The target was a DUF4358 domain-containing protein from the Bacillus cereus group, or possibly one domain of it: MKKVSILLITVCFFLTGCGEDPENTISNIASTIEKNTGIQNLHTLSLENAKKQFKISEEEVETFVVRTTYTDADLTEYGVFYVNDEKYLKDVKSKIKKHTQEVASRMKKVDNSYYDIAKEAVIKEKDNYIFYSIAENQEAMKTVFLGYFDQEQPKDK

The starting design was a 63-residue minibinder: MKIRIVDLDGSDDPAGRARARRKVLAAIRRSKAKLRRFEAAGALDGDSYDDDFAELLREELRK

Structure prediction before any mutation:
Amino acid sequence: MKKVSILLITVCFFLTGCGEDPENTISNIASTIEKNTGIQNLHTLSLENAKKQFKISEEEVETFVVRTTYTDADLTEYGVFYVNDEKYLKDVKSKIKKHTQEVASRMKKVDNSYYDIAKEAVIKEKDNYIFYSIAENQEAMKTVFLGYFDQEQPKDK
Amino acid sequence: MKIRIVDLDGSDDPAGRARARRKVLAAIRRSKAKLRRFEAAGALDGDSYDDDFAELLREELRK
């Protein structure tokens, strides 16, 4: 029964980010993924290259990270995107899917194991966040992503 | 620009960029034969690399 009181607190929500800051949320998720999976030797894809690869726009995406290996000889990448409005979720998810299909198409030419991994890339949304991964342990990475949001669920009792 | 990236590397300073460059070069050299095979098959994506890393790759694969 908090609906009547929401008006009194609204100004507070806009001033300091009393809720979770998307940049902090993404940073925490990414750090937890790499810690829990033990993956090393990733670097952050630049904004310029991410725009080329995913064709995302500032209308659709507020903040994101893409973590990837230093060369195409290794197949590990993941990302977390925070979209500006839920109406953009489908389009951003489609652009991520297209990227994963392009990776799979390239890997099909050179490595059947890499092709299988990329073809089964994980794409998952929760709230206004979208996670994707192409990695041997991509399902474990998905579990970390989803688990970050499930910890806020009220428990019975 | 309105989009913000989350930079886990802290690679905006010159020392951080120099470390990243050395890691890229080392990775290329460790996988040179594999990268040449990928290149010959058309499996490399030049847009996957920052411009200076793409130049490093091209230069190393010519050797």
């Amino acid at each position: 029964m908090k609906k009547v009181s929401i008006l009194l607190i609204t100004v507070c929500f806009f001033l300091t980010g009393c809720g979770e800051d998307p940049e902090n949320t993404i940073s925490n998720i990414a750090s937890t993924i790499e810690k829990n999976t033990g993956i090393q030797n990733l670097h952050t894809l630049s904004l310029e290259n991410a725009k080329k690869q995913f064709k995302i726009s500032e209308e659709e995406v507020e903040t994101f990270v893409v973590r990837t290996t230093y060369t195409d000889a290794d197949l590990t990448e993941y990302g977390v995107f925070y979209v500006n409005d839920e109406k953009y979720l489908k389009d951003v998810k489609s652009k991520i899917k297209k990227h994963t299909q392009e990776v799979a198409s390239r890997m099909k030419k050179v490595d059947n194991s890499y092709y299988d991994i990329a073809k089964e890339a994980v794409i998952k949304e929760k709230d206004n966040y979208i996670f994707y991964s192409i990695a041997e342990n991509q399902e474990a990475m998905k579990t970390v992503f989803l688990g970050y949001f499930d910890q806020e669920q009220p428990k019975d009792k | 620009m309105k989009i913000r990236i989350v930079d886990l590397d802290g690679s905006d300073d010159p020392a951080g960029r120099a470390r990243a460059r050395r890691k890229v070069l080392a990775a290329i050299r460790r996988s040179k034969a594999k990268l040449r095979r990928f290149e010959a098959a058309g499996a490399l994506d030049g847009d996957s690399y920052d411009d200076d890393f793409a130049e490093l790759l091209r230069e190393e694969l010519r050797k």

The site extended from a target strand, E62 to V65, past Y70 to A73, to a helical surface formed by R106, M107, V110 and Y114. The binder laid its N-terminal segment along the strand, set its first helix against Y70, A73 and the helical surface, and reached Q53 and D72 with the following loop. All structures and binding effects described here were computed, and none was tested by experiment. Each step mutated the running best, initially the starting design, and was compared with it.

The first step combined L8I and D47N, and predicted binding was about the same. In the binder's N-terminal loop, I8 kept leucine's packing on target S27 and R67 and added A30. In the loop after the helix, N47 retained the backbone hydrogen bond to target Q53 and packed on K52. These conservative replacements were tolerated together, but neither was kept.

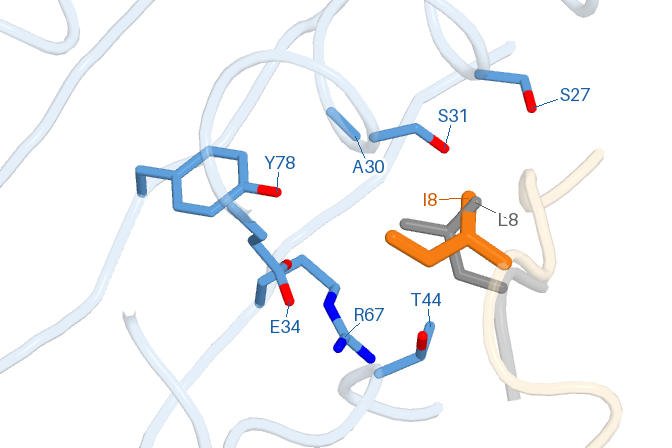
L8I is shown near target S27, A30 and R67, with the old side chain gray, the new one orange and target residues blue. Here and below, any dashes link polar atoms that lie close in one sampled model; the text follows the consensus of the predictions, so the two can differ.

S31N, in the first helix, left predicted affinity essentially unchanged. Serine had only grazed target A73, whereas the longer asparagine packed against it. The added contact was apparently too modest to matter, and serine stayed.

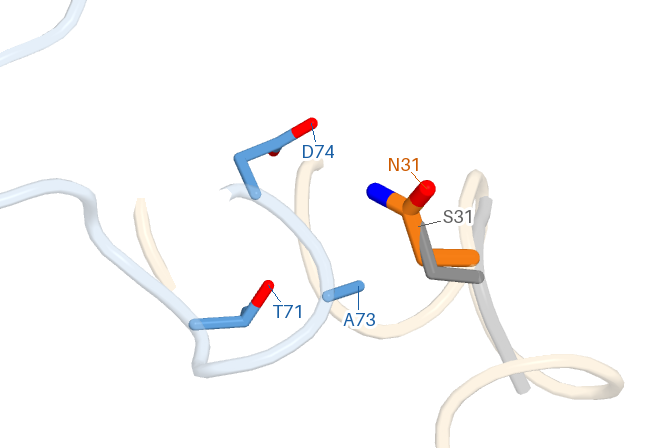
S31N is shown with target T71, A73 and D74.

Pairing I5A with D45R made no appreciable difference to the score. Alanine still touched target L47 and F64, as isoleucine had. The charge reversal at binder loop position 45 preserved the backbone hydrogen bond to target D72 but exchanged a salt bridge with R106 for one with E102. Arginine also packed on Q53 and lay near the like charge of R106, so gains and losses may have cancelled. The pair was not retained.

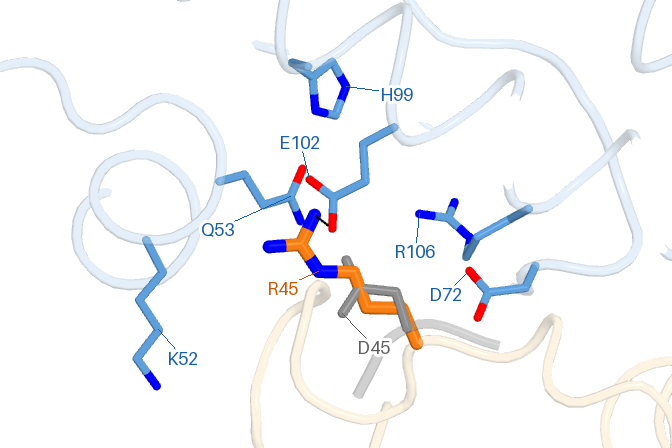
D45R is shown among target Q53, D72, E102 and R106.

With I5T, the modelled interaction was again about as strong as before. Threonine, branched like isoleucine, maintained the packing on target L47 and F64 and added a hydrogen bond to the F64 backbone, while binder R4 lost its salt bridge with E62. Position 5 seemed not to require a large hydrophobic side chain, although I5 remained.

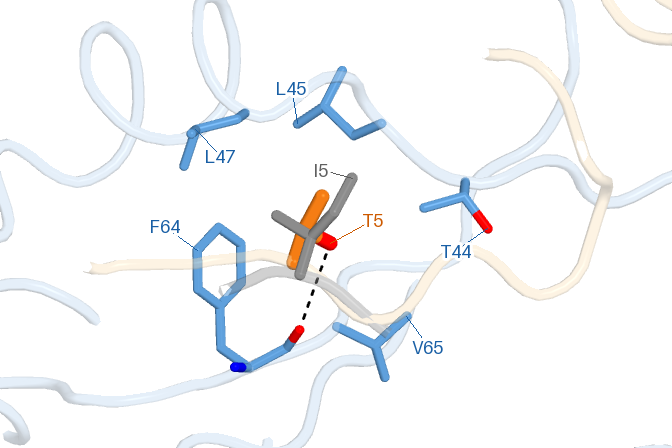
I5T is shown beside target L47 and F64.

F38Q made predicted binding far weaker. From the binder's first helix, phenylalanine had packed against target D72, M107, V110 and Y114, but with glutamine no reliable binding arrangement was found. A flexible polar amide was probably a poor substitute for a ring fitted to this largely nonpolar patch, and the mutation was discarded.

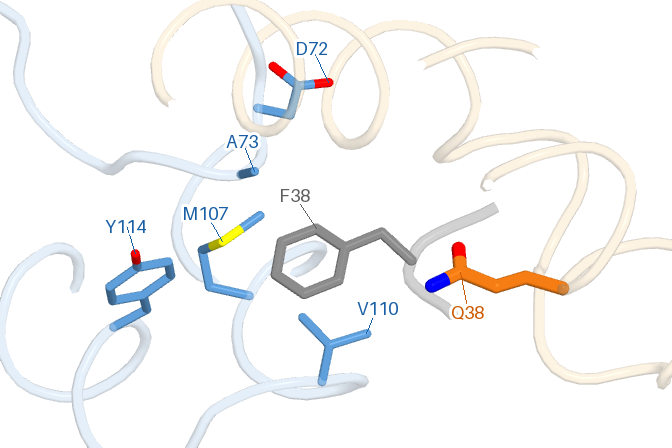
F38Q, laid onto the earlier design's pose, is shown with target D72, M107, V110 and Y114.

The variant carrying I3V and A41V was inferior by the score and was dropped. Near the binder's N terminus, the shorter V3 held on to target L47, E58 and F64 but lost S57. At the end of the helix, V41 pressed on target K109, which alanine had scarcely reached, and binder K34 lost its hydrogen bond to the A73 backbone. Either reduced packing at position 3 or added bulk at 41 could have been responsible.

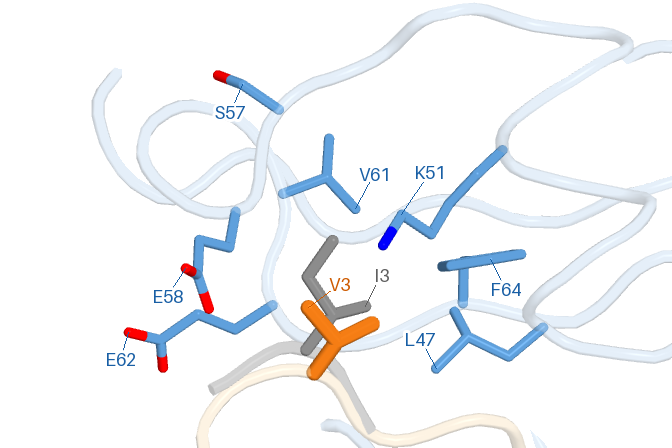
I3V is shown with target L47, S57, E58 and F64.

Predicted affinity was lower with R4W. Tryptophan preserved the binder's backbone hydrogen bonds to target E62, T63 and F64, but gave up arginine's packing on E23 and its salt bridges with E23 and E62. This acidic edge of the site appeared to prefer a positive side chain to an aromatic one, and R4 was retained.

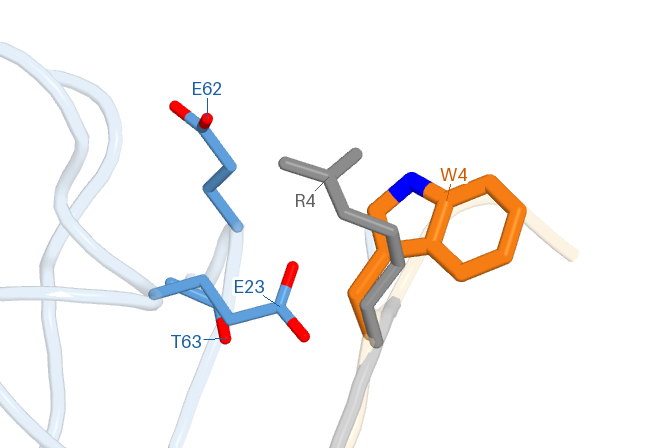
R4W is shown next to target E23, E62 and T63.

A41D was expected to hurt binding severely. Alanine had made only marginal contact with target K109 and V110, yet the aspartate variant could not be placed on the target with confidence and was rejected. A nearby lysine might have seemed a natural partner, but the cost of shedding water from a carboxylate beside V110, or a disturbance of the binder's helix end, may have outweighed any attraction.

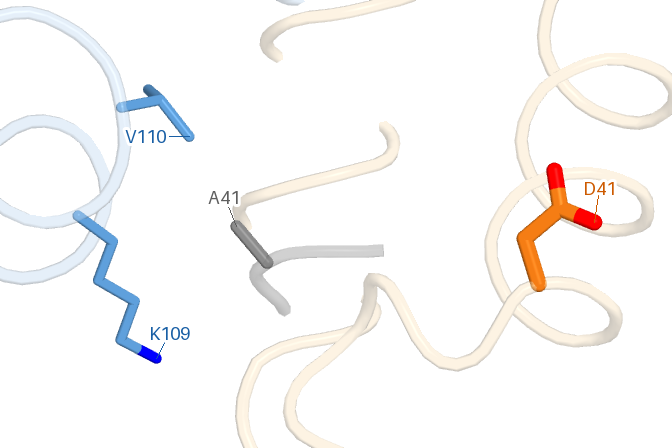
A41D, laid onto the earlier design's pose, is shown near target K109 and V110.

The modelled interaction got weaker when L35V and Y49W were introduced together. The shorter V35, in the helix, still met target T71 but no longer reached A73. In the loop, W49 kept the backbone hydrogen bond to target N49 but lost tyrosine's packing on T71 and D72 and its hydrogen bonds to D72, plausibly for want of the hydroxyl. Both mutations eroded contact with the same target loop, so their effects could not be separated, and neither was carried forward.

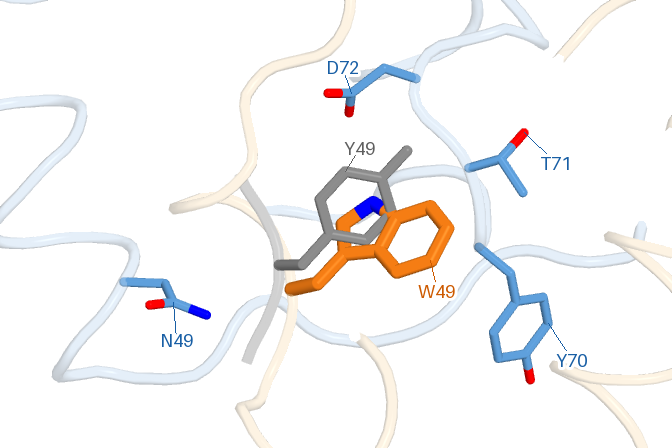
Y49W is shown with target N49, T71 and D72.

F38L with D50Q gave much lower predicted affinity and was set aside. Leucine replaced the ring that had rested on target M107, V110 and Y114, while glutamine replaced a loop aspartate that had hydrogen-bonded to target S46 and N49. No dependable complex emerged in which to examine new contacts. The result of F38Q made loss of the ring a reasonable suspect, but D50Q could also have contributed.

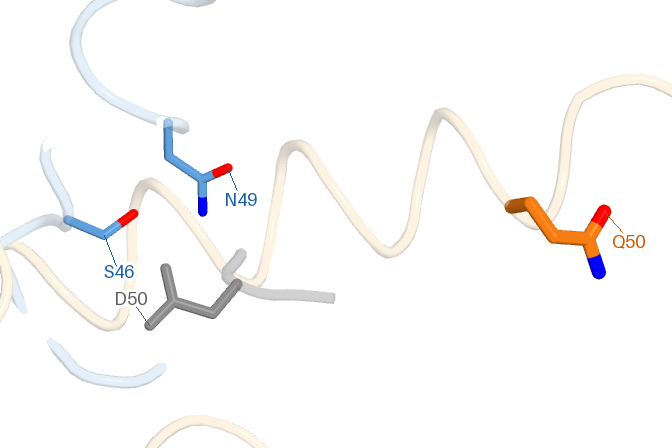
D50Q, laid onto the earlier design's pose, is shown beside target S46 and N49.

The combination of L35T and A41G was markedly inferior by the score. Threonine, like valine before it, touched target T71 but lost A73. Glycine remained as peripheral to target K109 and V110 as alanine had been, while binder G42 lost its backbone hydrogen bond to K109 and Y49 its packing on D72. Both new residues favor helices less than the originals, which may explain a decline larger than the contacts suggested. Neither was adopted.

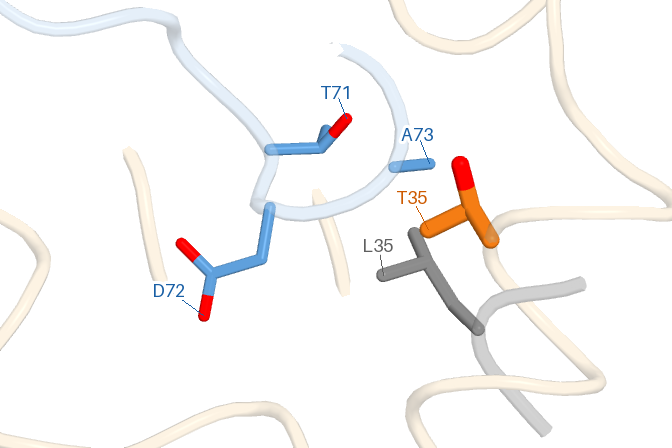
L35T is shown with target T71, D72 and A73.

S11R and G16Y together made predicted binding stronger, and this variant became the running best. Loop residue S11 had lacked a stable target contact, whereas arginine reached the backbone of target T44 with a hydrogen bond, and binder D9 gained packing on T44. Position 16, in the helix, made no lasting target contact as either glycine or tyrosine. The new hydrogen bond offered one explanation and a steadier helix another, but neither mutation was tested alone.

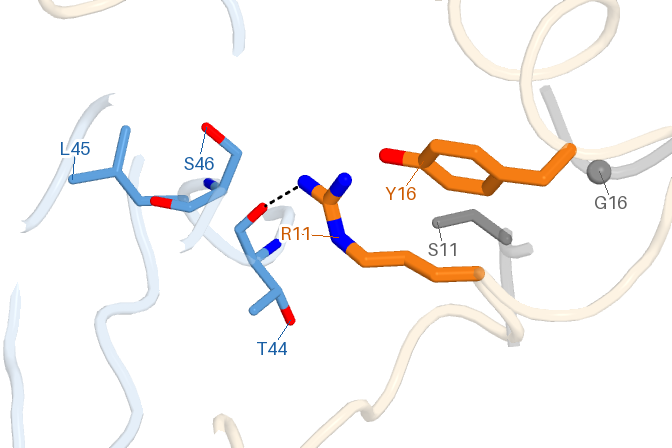
The S11R and G16Y variant is shown near target T44, L45 and S46.

S31N, repeated on this new background, again had little effect on predicted affinity. Where serine had only brushed target A73, asparagine packed on it and now also hydrogen-bonded to D74, while binder D9 lost its packing on T44. An extra polar contact may simply have replaced one with water, and the mutation was left out.

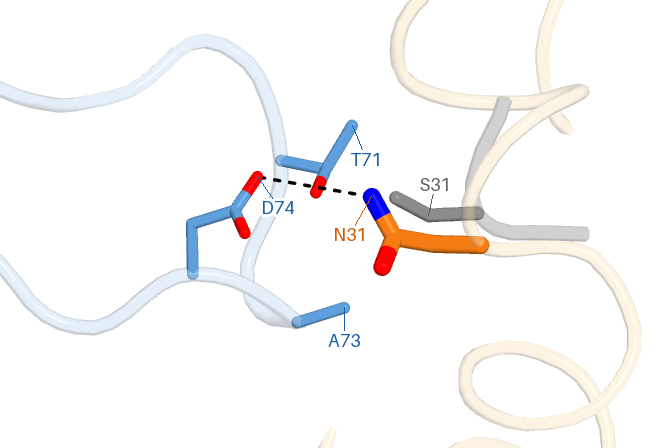
S31N is shown on the new background with target T71, A73 and D74.

D9M weakened the modelled interaction and was not kept. Aspartate had tied the binder's N-terminal loop to the target by packing on H43 and T44, hydrogen-bonding to the side chain and backbone of T44, and forming a salt bridge with R67. Methionine lost all of these and lay against target E23 instead, while binder R11 lost its hydrogen bond to T44. A short, charged acceptor seemed better suited to holding this loop in place.

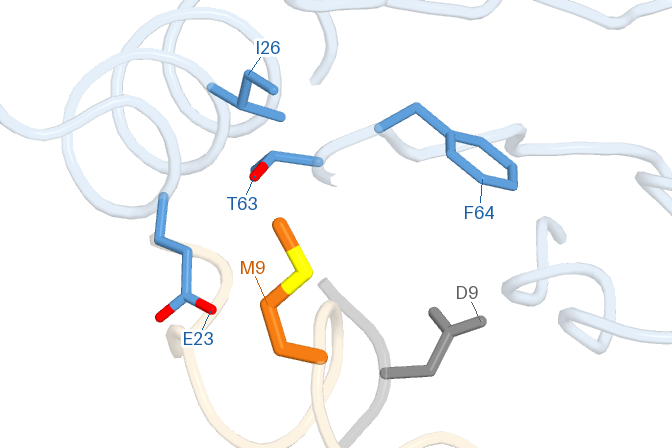
D9M, with the old binder laid onto the new pose, is shown near target E23, I26, T63 and F64.

For F38W, predicted binding was far weaker. Tryptophan preserved the aromatic character of the residue facing target D72, M107, V110 and Y114, yet yielded no trustworthy placement, so F38 stayed. Taken with the glutamine and leucine variants, this suggested that the patch required the particular size and shape of a phenyl ring.

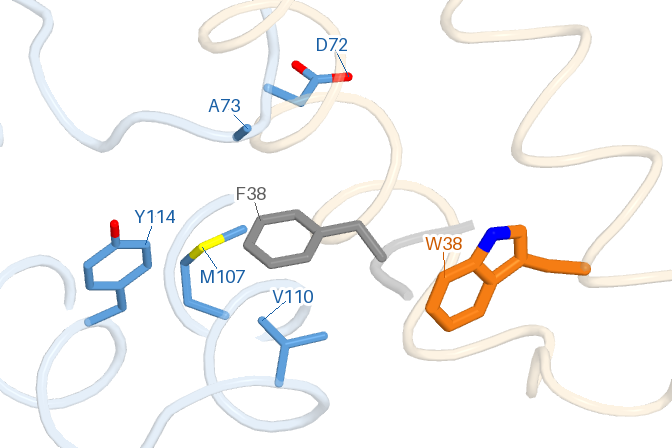
F38W, laid onto the earlier design's pose, is shown with target D72, M107, V110 and Y114.

L8P raised predicted affinity and was carried forward. Leucine had packed on target R67, whereas proline only skimmed T44, V65 and R67. Elsewhere, binder V6 gained packing on target F64, R11 on T44 and L35 on D72, while D9 lost packing on H43 and T44. The contacts did not clearly explain the gain. Proline may have restricted the loop to a favorable shape, something the isoleucine tried earlier could not have done in the same way.

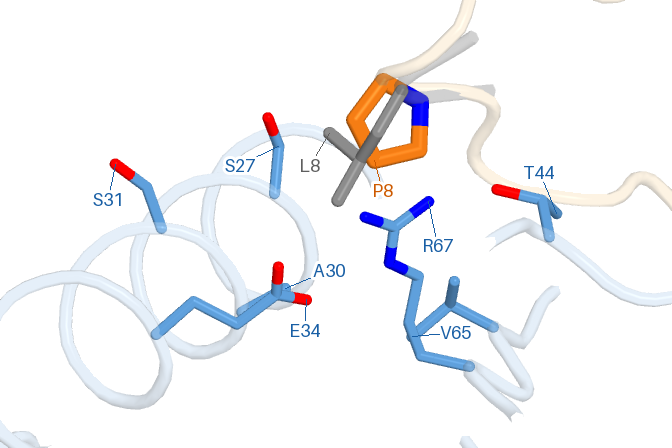
L8P is shown with target T44, V65 and R67.

The best design overall carried L8P, S11R and G16Y. It was far superior to the starting design by the score, and its interface was modelled with confidence.

Its sequence was: MKIRIVDPDGRDDPAYRARARRKVLAAIRRSKAKLRRFEAAGALDGDSYDDDFAELLREELRK

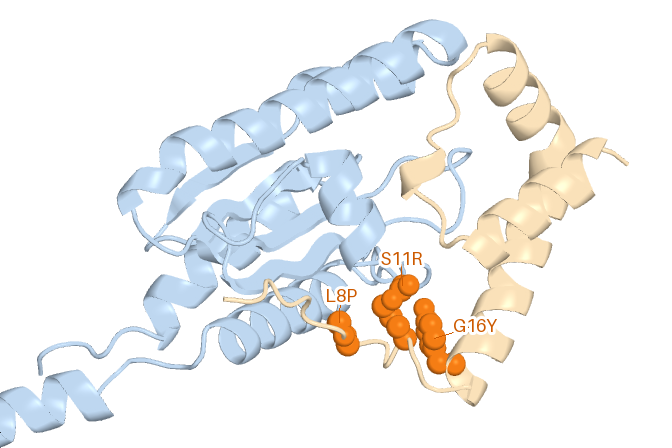
The whole final complex is shown with the target pale blue, the binder pale orange and the side chains that differ from the start as orange spheres.

Overall, the predictions favored a binder anchored at both ends of the site. Along the target strand, they favored backbone pairing flanked by nonpolar I3 and V6, a positive residue at binder position 4 facing target E23 and E62, and aspartate at 9 facing T44 and R67. Proline at 8 was preferred, as was the pairing of R11 with Y16. At the other end, they favored phenylalanine at 38 against target M107, V110 and Y114, with small, uncharged alanine at 41. Leucine at 35 and tyrosine at 49 appeared to suit the target's T71 to A73 loop, although the evidence came from paired mutations. Binder positions 5, 31, 45 and 47 tolerated the changes tried without benefit. The changes to avoid, according to the predictions, were polar or differently sized residues at 38, aspartate at 41, and hydrophobic replacements for the salt-bridging residues at 4 and 9.